The target was a response regulator receiver domain-containing protein from Cytobacillus.

Target sequence: MNRDTIMVIHEKSPFQDGLVKLIDLKFGHLFKVIKTETSKLQLYENGCVPKLIILEKVINPKTVEFLIKMRNMGSKLILVTLDASEITELELNLFNAFLVKNMRTSEMLKVMEDLLDYKESYVHPDFGDIFLKKLINA

Starting minibinder sequence: SEERRKFYRMAYEKVMKMGSPNIAHLFITVLEMYLELGEVKDEEDREVVKEIIKKLKEWLKSS

Co-folded model of the target and the binder:
Amino acid sequence: MNRDTIMVIHEKSPFQDGLVKLIDLKFGHLFKVIKTETSKLQLYENGCVPKLIILEKVINPKTVEFLIKMRNMGSKLILVTLDASEITELELNLFNAFLVKNMRTSEMLKVMEDLLDYKESYVHPDFGDIFLKKLINA
Amino acid sequence: SEERRKFYRMAYEKVMKMGSPNIAHLFITVLEMYLELGEVKDEEDREVVKEIIKKLKEWLKSS
Repeated sequence: MNRDTIMVIHEKSPFQDGLVKLIDLKFGHLFKVIKTETSKLQLYENGCVPKLIILEKVINPKTVEFLIKMRNMGSKLILVTLDASEITELELNLFNAFLVKNMRTSEMLKVMEDLLDYKESYVHPDFGDIFLKKLINA
Repeated sequence: SEERRKFYRMAYEKVMKMGSPNIAHLFITVLEMYLELGEVKDEEDREVVKEIIKKLKEWLKSS
């Protein structure tokens, strides 16, 4: 009831099914963990403002609008991707944290814990020069 | 190396042109990670990176 929310926007993948379970195991005693889909985001527009929102990809304009709104209201946004080279300027400007799917689970959960506690950002090393090159070339 | 220093300065100029605090925070995060992981070995390169971090942090405080 008074618990803050962690939201995972699910793309219907075994990876995200596993991730939601692990997030719930680690954080479920303090946070309400919500799994939702891009098609159902309107149900949350006027509700709680999640502390964290985790997703794999942003391709839908309505999802972008939702994420911008939540970011403006204080949410921290986490992108988890397989391929760091596919990040876009929109994603660079919107997300607080950039993770790769092949990270150790303990490292992912630690990043989430740090973002909930004190950190403003996280960038997995695989994004390093890719991030900088996209800045220069954009 | 001079090429790496130019690379960092070009990225800094782009971040300041964009004016995005979020991208500035991300850039600082990447640069600090590079310093911690030893990816910036040359002392001159390290000084450029540290100067950029300082300027970005000052800009973020004043914004």

All structures and binding effects described here were computed, and none was measured.

The first candidate carried H25R in the binder's second helix, where H25 had only grazed target E120 and S121. When this swap was introduced into the starting design, predicted binding improved. R25 merely brushed target S121, while binder F7 gained contact with target D129, so the local contacts offered no clear explanation. This candidate became the template, the best design so far and the basis for further swaps.

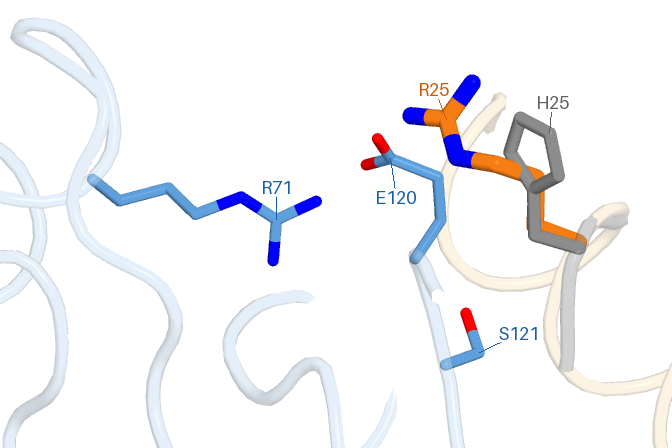
H25R near target R71, E120 and S121, with the old side chain gray, the new one orange and target residues blue. In every panel, a dashed line is a polar contact in that particular model; only those that persist from model to model count as bonds in the text.

L26K replaced a second-helix leucine that rested against target F98 and F131. When introduced into this binder, it impaired predicted binding. K26 kept those contacts and hydrogen-bonded to the target backbone at L92, N93 and F95, but binder N22 lost its bonds to N93 and F95. The lysine may have displaced its neighbor's bonds while paying to bury a charge. The template kept L26.

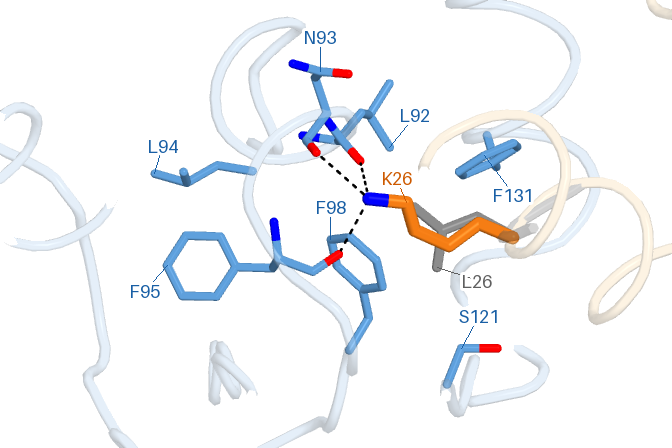
L26K with target L92, N93, F95, F98 and F131.

R25D and Y34H came together in the second helix. R25 had brushed target S121, whereas Y34 had lain against target G128 and hydrogen-bonded to the backbone and side chain of D129. The pair's computed effect was to reduce binding sharply, and the template stood. The candidate could not be placed reliably on the target. Lost tyrosine bonds or a new negative charge near target E120 could have contributed.

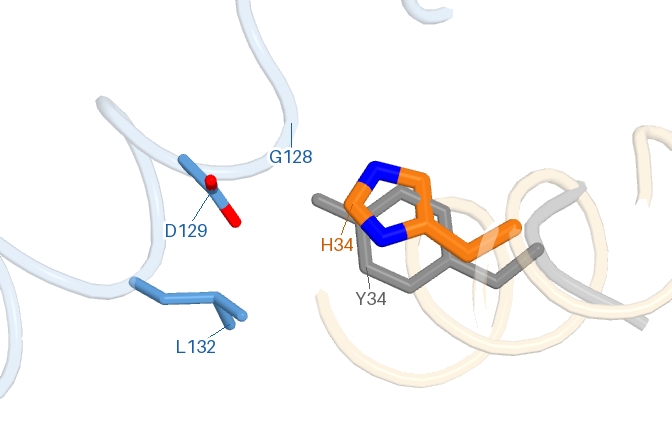
Y34H with target G128, D129 and L132.

L26M changed the leucine beside target F98 and F131. Once it was made, the modelled interaction stayed about as strong as the template's. M26 retained both contacts and also reached target N96, S121 and V123. Its greater flexibility may have offset the wider contact, and the swap was not kept.

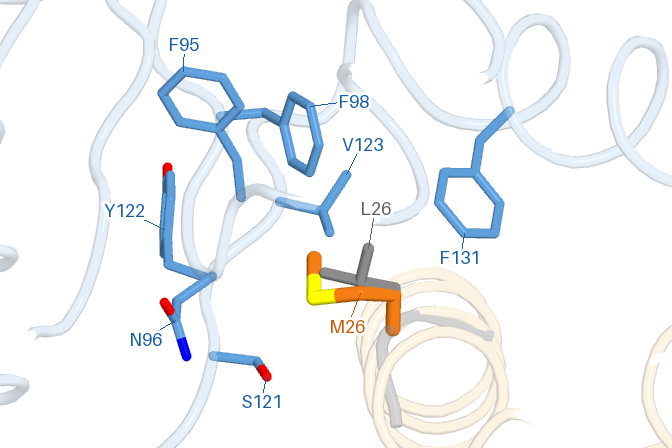
L26M with target N96, F98, S121, V123 and F131.

The next candidate combined M33N in the second helix with L56A in the third. M33 had leaned on target P125, and L56 had made no lasting target contact. With both introduced, predicted binding improved greatly. N33 hydrogen-bonded to the backbone of target V123. Binder T29 gained a bond to target S121, and binder Y34 added a bond to the target backbone at G128 and contact with L132, although binder N22 lost its bond to target N93. Asparagine's amide plausibly suited the exposed backbone, but an indirect contribution from L56A could not be excluded. Both swaps entered the template.

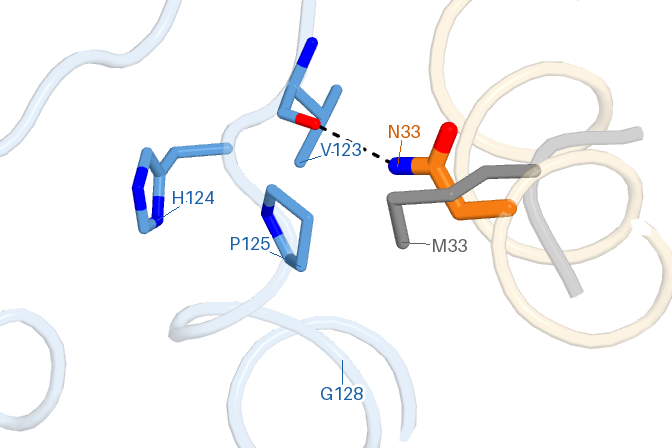
M33N with target V123, H124, P125 and G128.

F27R and V30I altered the middle of the second helix, where F27 had touched target L132 and V30 had nestled among target V123, G128, F131 and L132. In this binder, the pair severely impaired predicted binding and was dropped. No dependable bound structure emerged. A charge beside this nonpolar patch, extra bulk within it, or both may have been responsible.

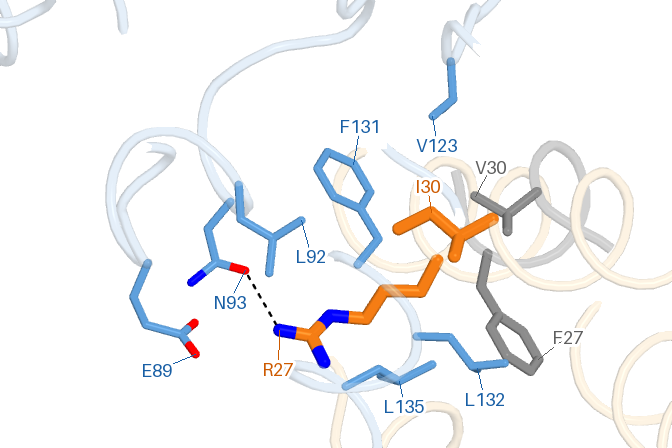
F27R and V30I with target V123, F131, L132 and L135.

F7Q in the first helix was paired with N22W in the second. F7 had covered target D129, L132, K133 and I136, and N22 had bonded to the backbone of target F95. Relative to the template, the computed result was a large reduction in binding, and neither swap was kept. W22 preserved the bond and spread over target R71 and N93 through N96. Q7, however, touched only I136, and binder M10, A11 and K14 lost contacts with target I136 or A138. The first helix's looser hold probably outweighed any gain from tryptophan.

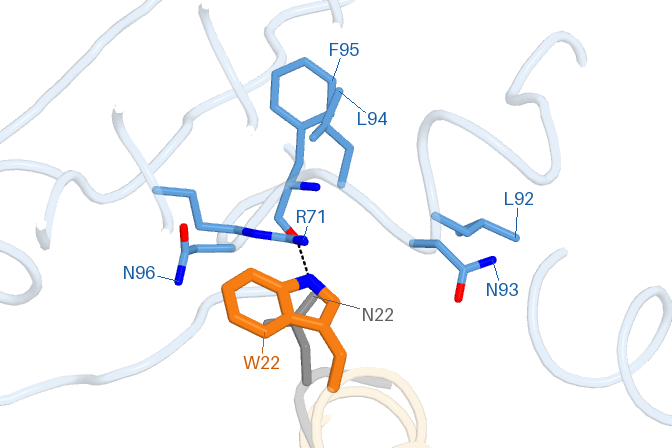
N22W with target R71, N93, L94, F95 and N96.

L26M was then combined with N33I. L26 had contacted target F98, V123 and F131, and N33 had bonded to the V123 backbone. Once these swaps were made, the modelled interaction was badly undermined, and the template stood. M26 kept the leucine's contacts, but I33 touched V123 without bonding, and binder T29 and Y34 lost their bonds to target S121 and G128. Since L26M had been neutral earlier, the missing amide was the likelier cause.

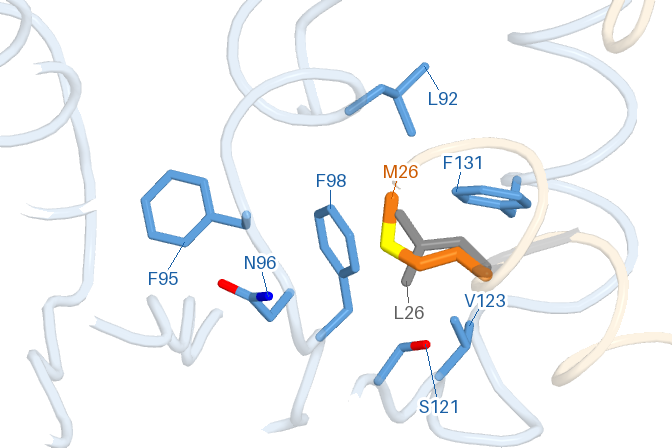
L26M with target N96, F98, V123 and F131.

Y8M and Y34L replaced two binder tyrosines. Y8, in the first helix, had skimmed target L132, while Y34 had bonded to target G128 and D129 and lain against L132. When they were introduced, predicted binding was greatly weakened, and both were discarded. Binder M8 and L31 settled against L132, but L34 made only glancing contacts and binder F7 lost touch with D129. Nonpolar contact apparently could not replace the reach and hydrogen bonding of Y34.

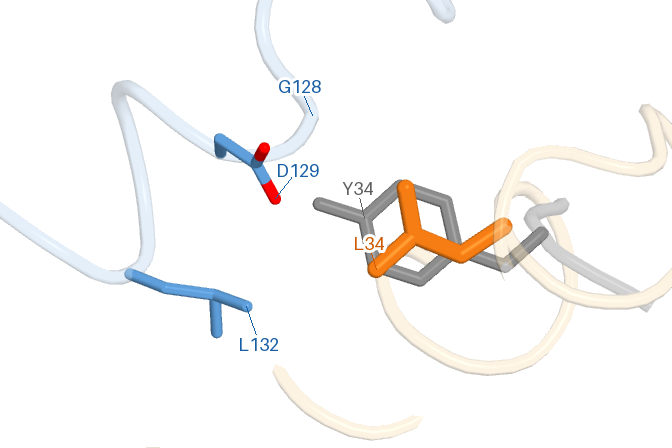
Y34L with target G128, D129 and L132.

R4A and N33Q changed a first-helix arginine that formed a salt bridge with target D129 and the asparagine bonded to target V123. Placed in this binder, they impaired predicted binding and were not retained. Q33 kept the backbone bond, but A4 had no stable partner and binder T29 lost its bond to target S121. The missing salt bridge or the longer amide could explain the decline, despite new bonds around target L92 and N93.

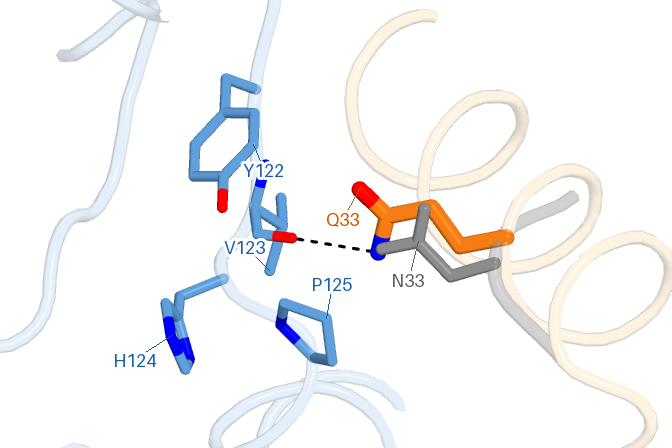
N33Q with target Y122, V123, H124 and P125.

R4A was also combined with Y34M, so that both replaced residues were partners of target D129. The computed effect was to reduce binding, leaving the template unchanged. A4 lost the salt bridge, and M34 only grazed target L132. Binder Y8 and L31 gained contact with L132, which probably did not compensate for the polar bonds lost at D129.

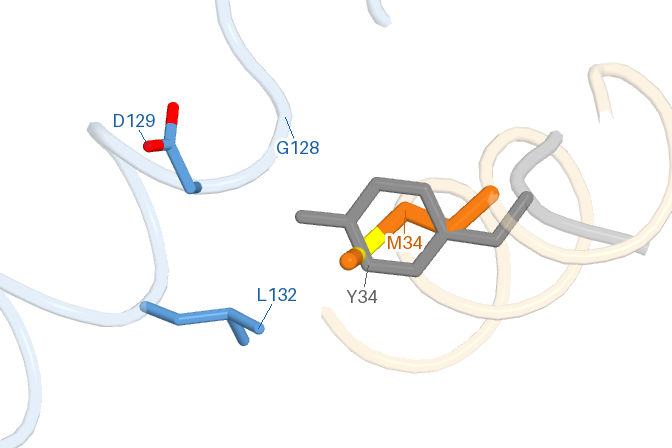
Y34M with target G128, D129 and L132.

L26K was next paired with T29F, a helical turn away. L26 had touched target F98, V123 and F131, while T29 had bonded to target S121 and rested on Y122 and V123. Once both were made, the modelled interaction was strengthened. K26 kept the leucine's contacts and bonded to the target backbone at L92 and F95, and F29 lay across S121, Y122 and V123. This time binder N22 kept its bond to target F95, and both it and binder S20 gained bonds to target N93. Because L26K alone had hurt an earlier template, the gain may have come from the aromatic ring or from a setting in which lysine complemented N22. Both swaps joined the template.

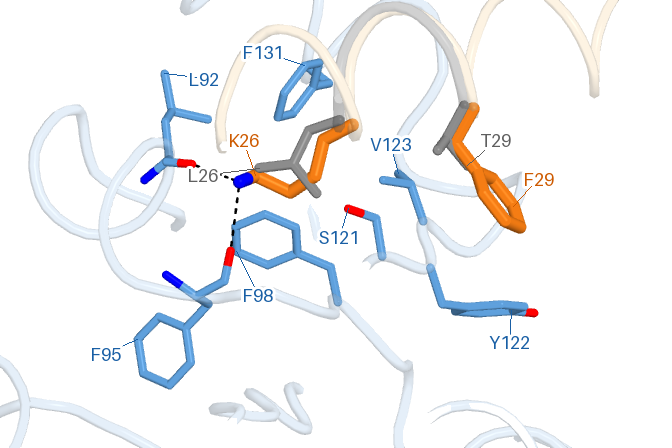
L26K and T29F with target L92, F95, F98, S121, Y122, V123 and F131.

V15D and Y34Q followed. V15, in the first helix, had lightly touched target L135, and Y34 had contacted target G128 and L132 while bonding to D129. With these introduced, predicted binding was much weaker, and the template stood. No trustworthy placement was found, so the cause remained uncertain. A charge beside nonpolar L135 and loss of the tyrosine ring were both plausible.

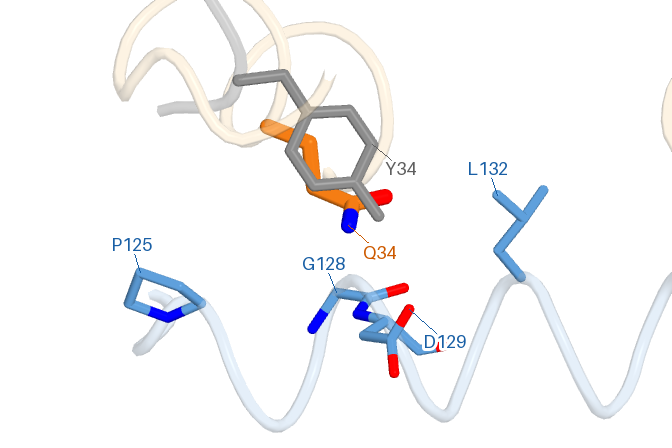
Y34Q with target P125, G128, D129 and L132.

N33L alone replaced the asparagine bonded to the backbone of target V123. In this binder, it impaired predicted binding and was set aside. L33 rested on target P125, as the original methionine had, without the hydrogen bond. Because leucine and asparagine are similar in size, this comparison suggested that the polar amide mattered.

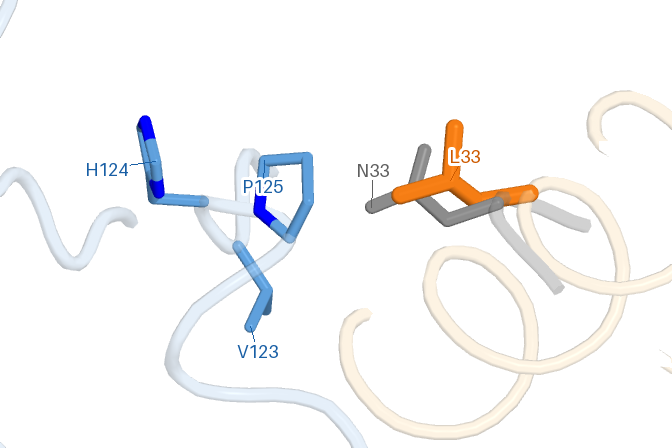
N33L with target V123, H124 and P125.

I23N changed a residue early in the second helix that had sat against target N93 and L135. Its computed effect was a steep reduction in binding, so I23 stayed. The bound arrangement could not be predicted with confidence. A polar amide probably made a poor substitute for a branched hydrocarbon beside L135.

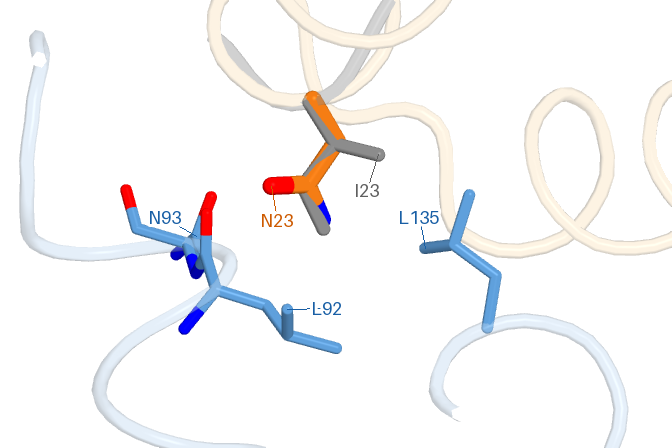
I23N laid onto the template's pose, with target L92, N93 and L135.

L31P and L37Y both lay in the second helix, where L31 had brushed target L132 and L37 had leaned on target P125. Once they were made, the modelled interaction was severely undermined, and neither was kept. Y37 reached target Y122 as well as P125, but P31 made no lasting contact, and binder N22 and R25 lost interactions with target N93 and E120, respectively. Proline lacks the backbone hydrogen a helix needs and may have destabilized this one.

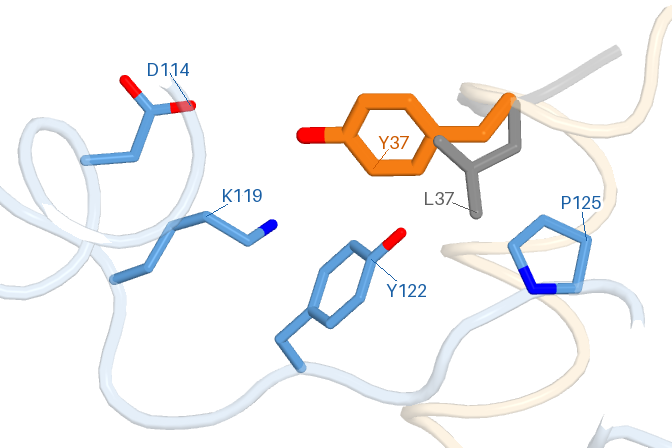
L37Y with target D114, K119, Y122 and P125, the old binder laid onto the new pose.

M18V in the first helix accompanied V30M. M18 had grazed target L135, and V30 had fitted among target V123, G128, F131 and L132. When the pair was introduced, predicted binding was greatly weakened, and the template was retained. V18 had no stable target contact, while M30 touched the same residues as valine had. The contacts explained little, though crowding at position 30 was possible.

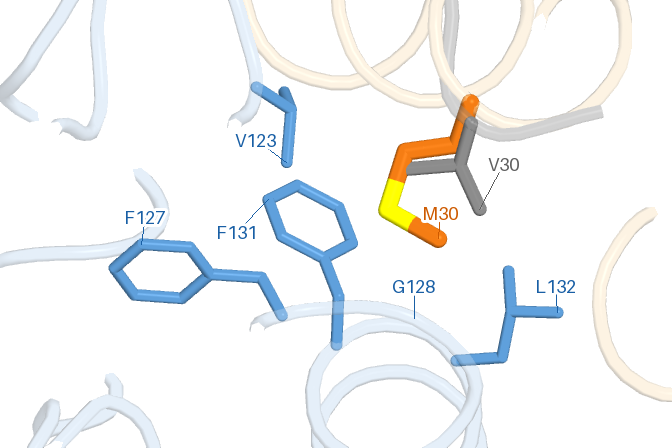
V30M with target V123, F127, G128, F131 and L132.

The best design overall carried H25R, L26K, T29F, M33N and L56A. It had a confidently modelled interface and was predicted to bind far better than the starting design.

Final sequence: SEERRKFYRMAYEKVMKMGSPNIARKFIFVLENYLELGEVKDEEDREVVKEIIKKAKEWLKSS

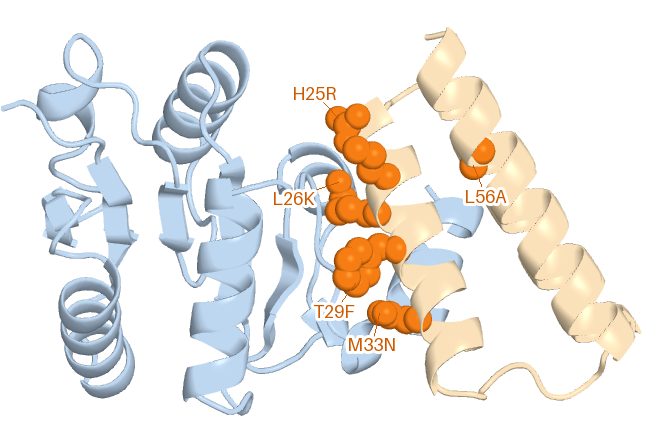
The final complex, with the target pale blue, the binder pale orange and side chains that differ from the start as orange spheres.

The predictions favored a binder whose second helix set nonpolar side chains against the target and flanked them with hydrogen bonds to its backbone. The nonpolar part comprised binder I23 against target L135, F27 against target L132, and a compact V30 among target V123, G128, F131 and L132. From the binder's first helix, F7, M10 and A11 covered target I136.

Around this center, the predictions favored a short amide at binder position 33 for the backbone of target V123, and binder Y34 and R4 as partners for target D129. Binder N22 and K26 bonded to the target backbone between L92 and F95, but lysine was favored only in the later template, together with an aromatic F29 over target S121 to V123.

Single swaps argued against asparagine at binder position 23 and leucine at 33. Paired swaps, which left individual blame less certain, argued against replacing binder R4, F7 or Y34, enlarging V30, placing a charge at 15 or 27 or an acid at 25, and putting proline within the second helix.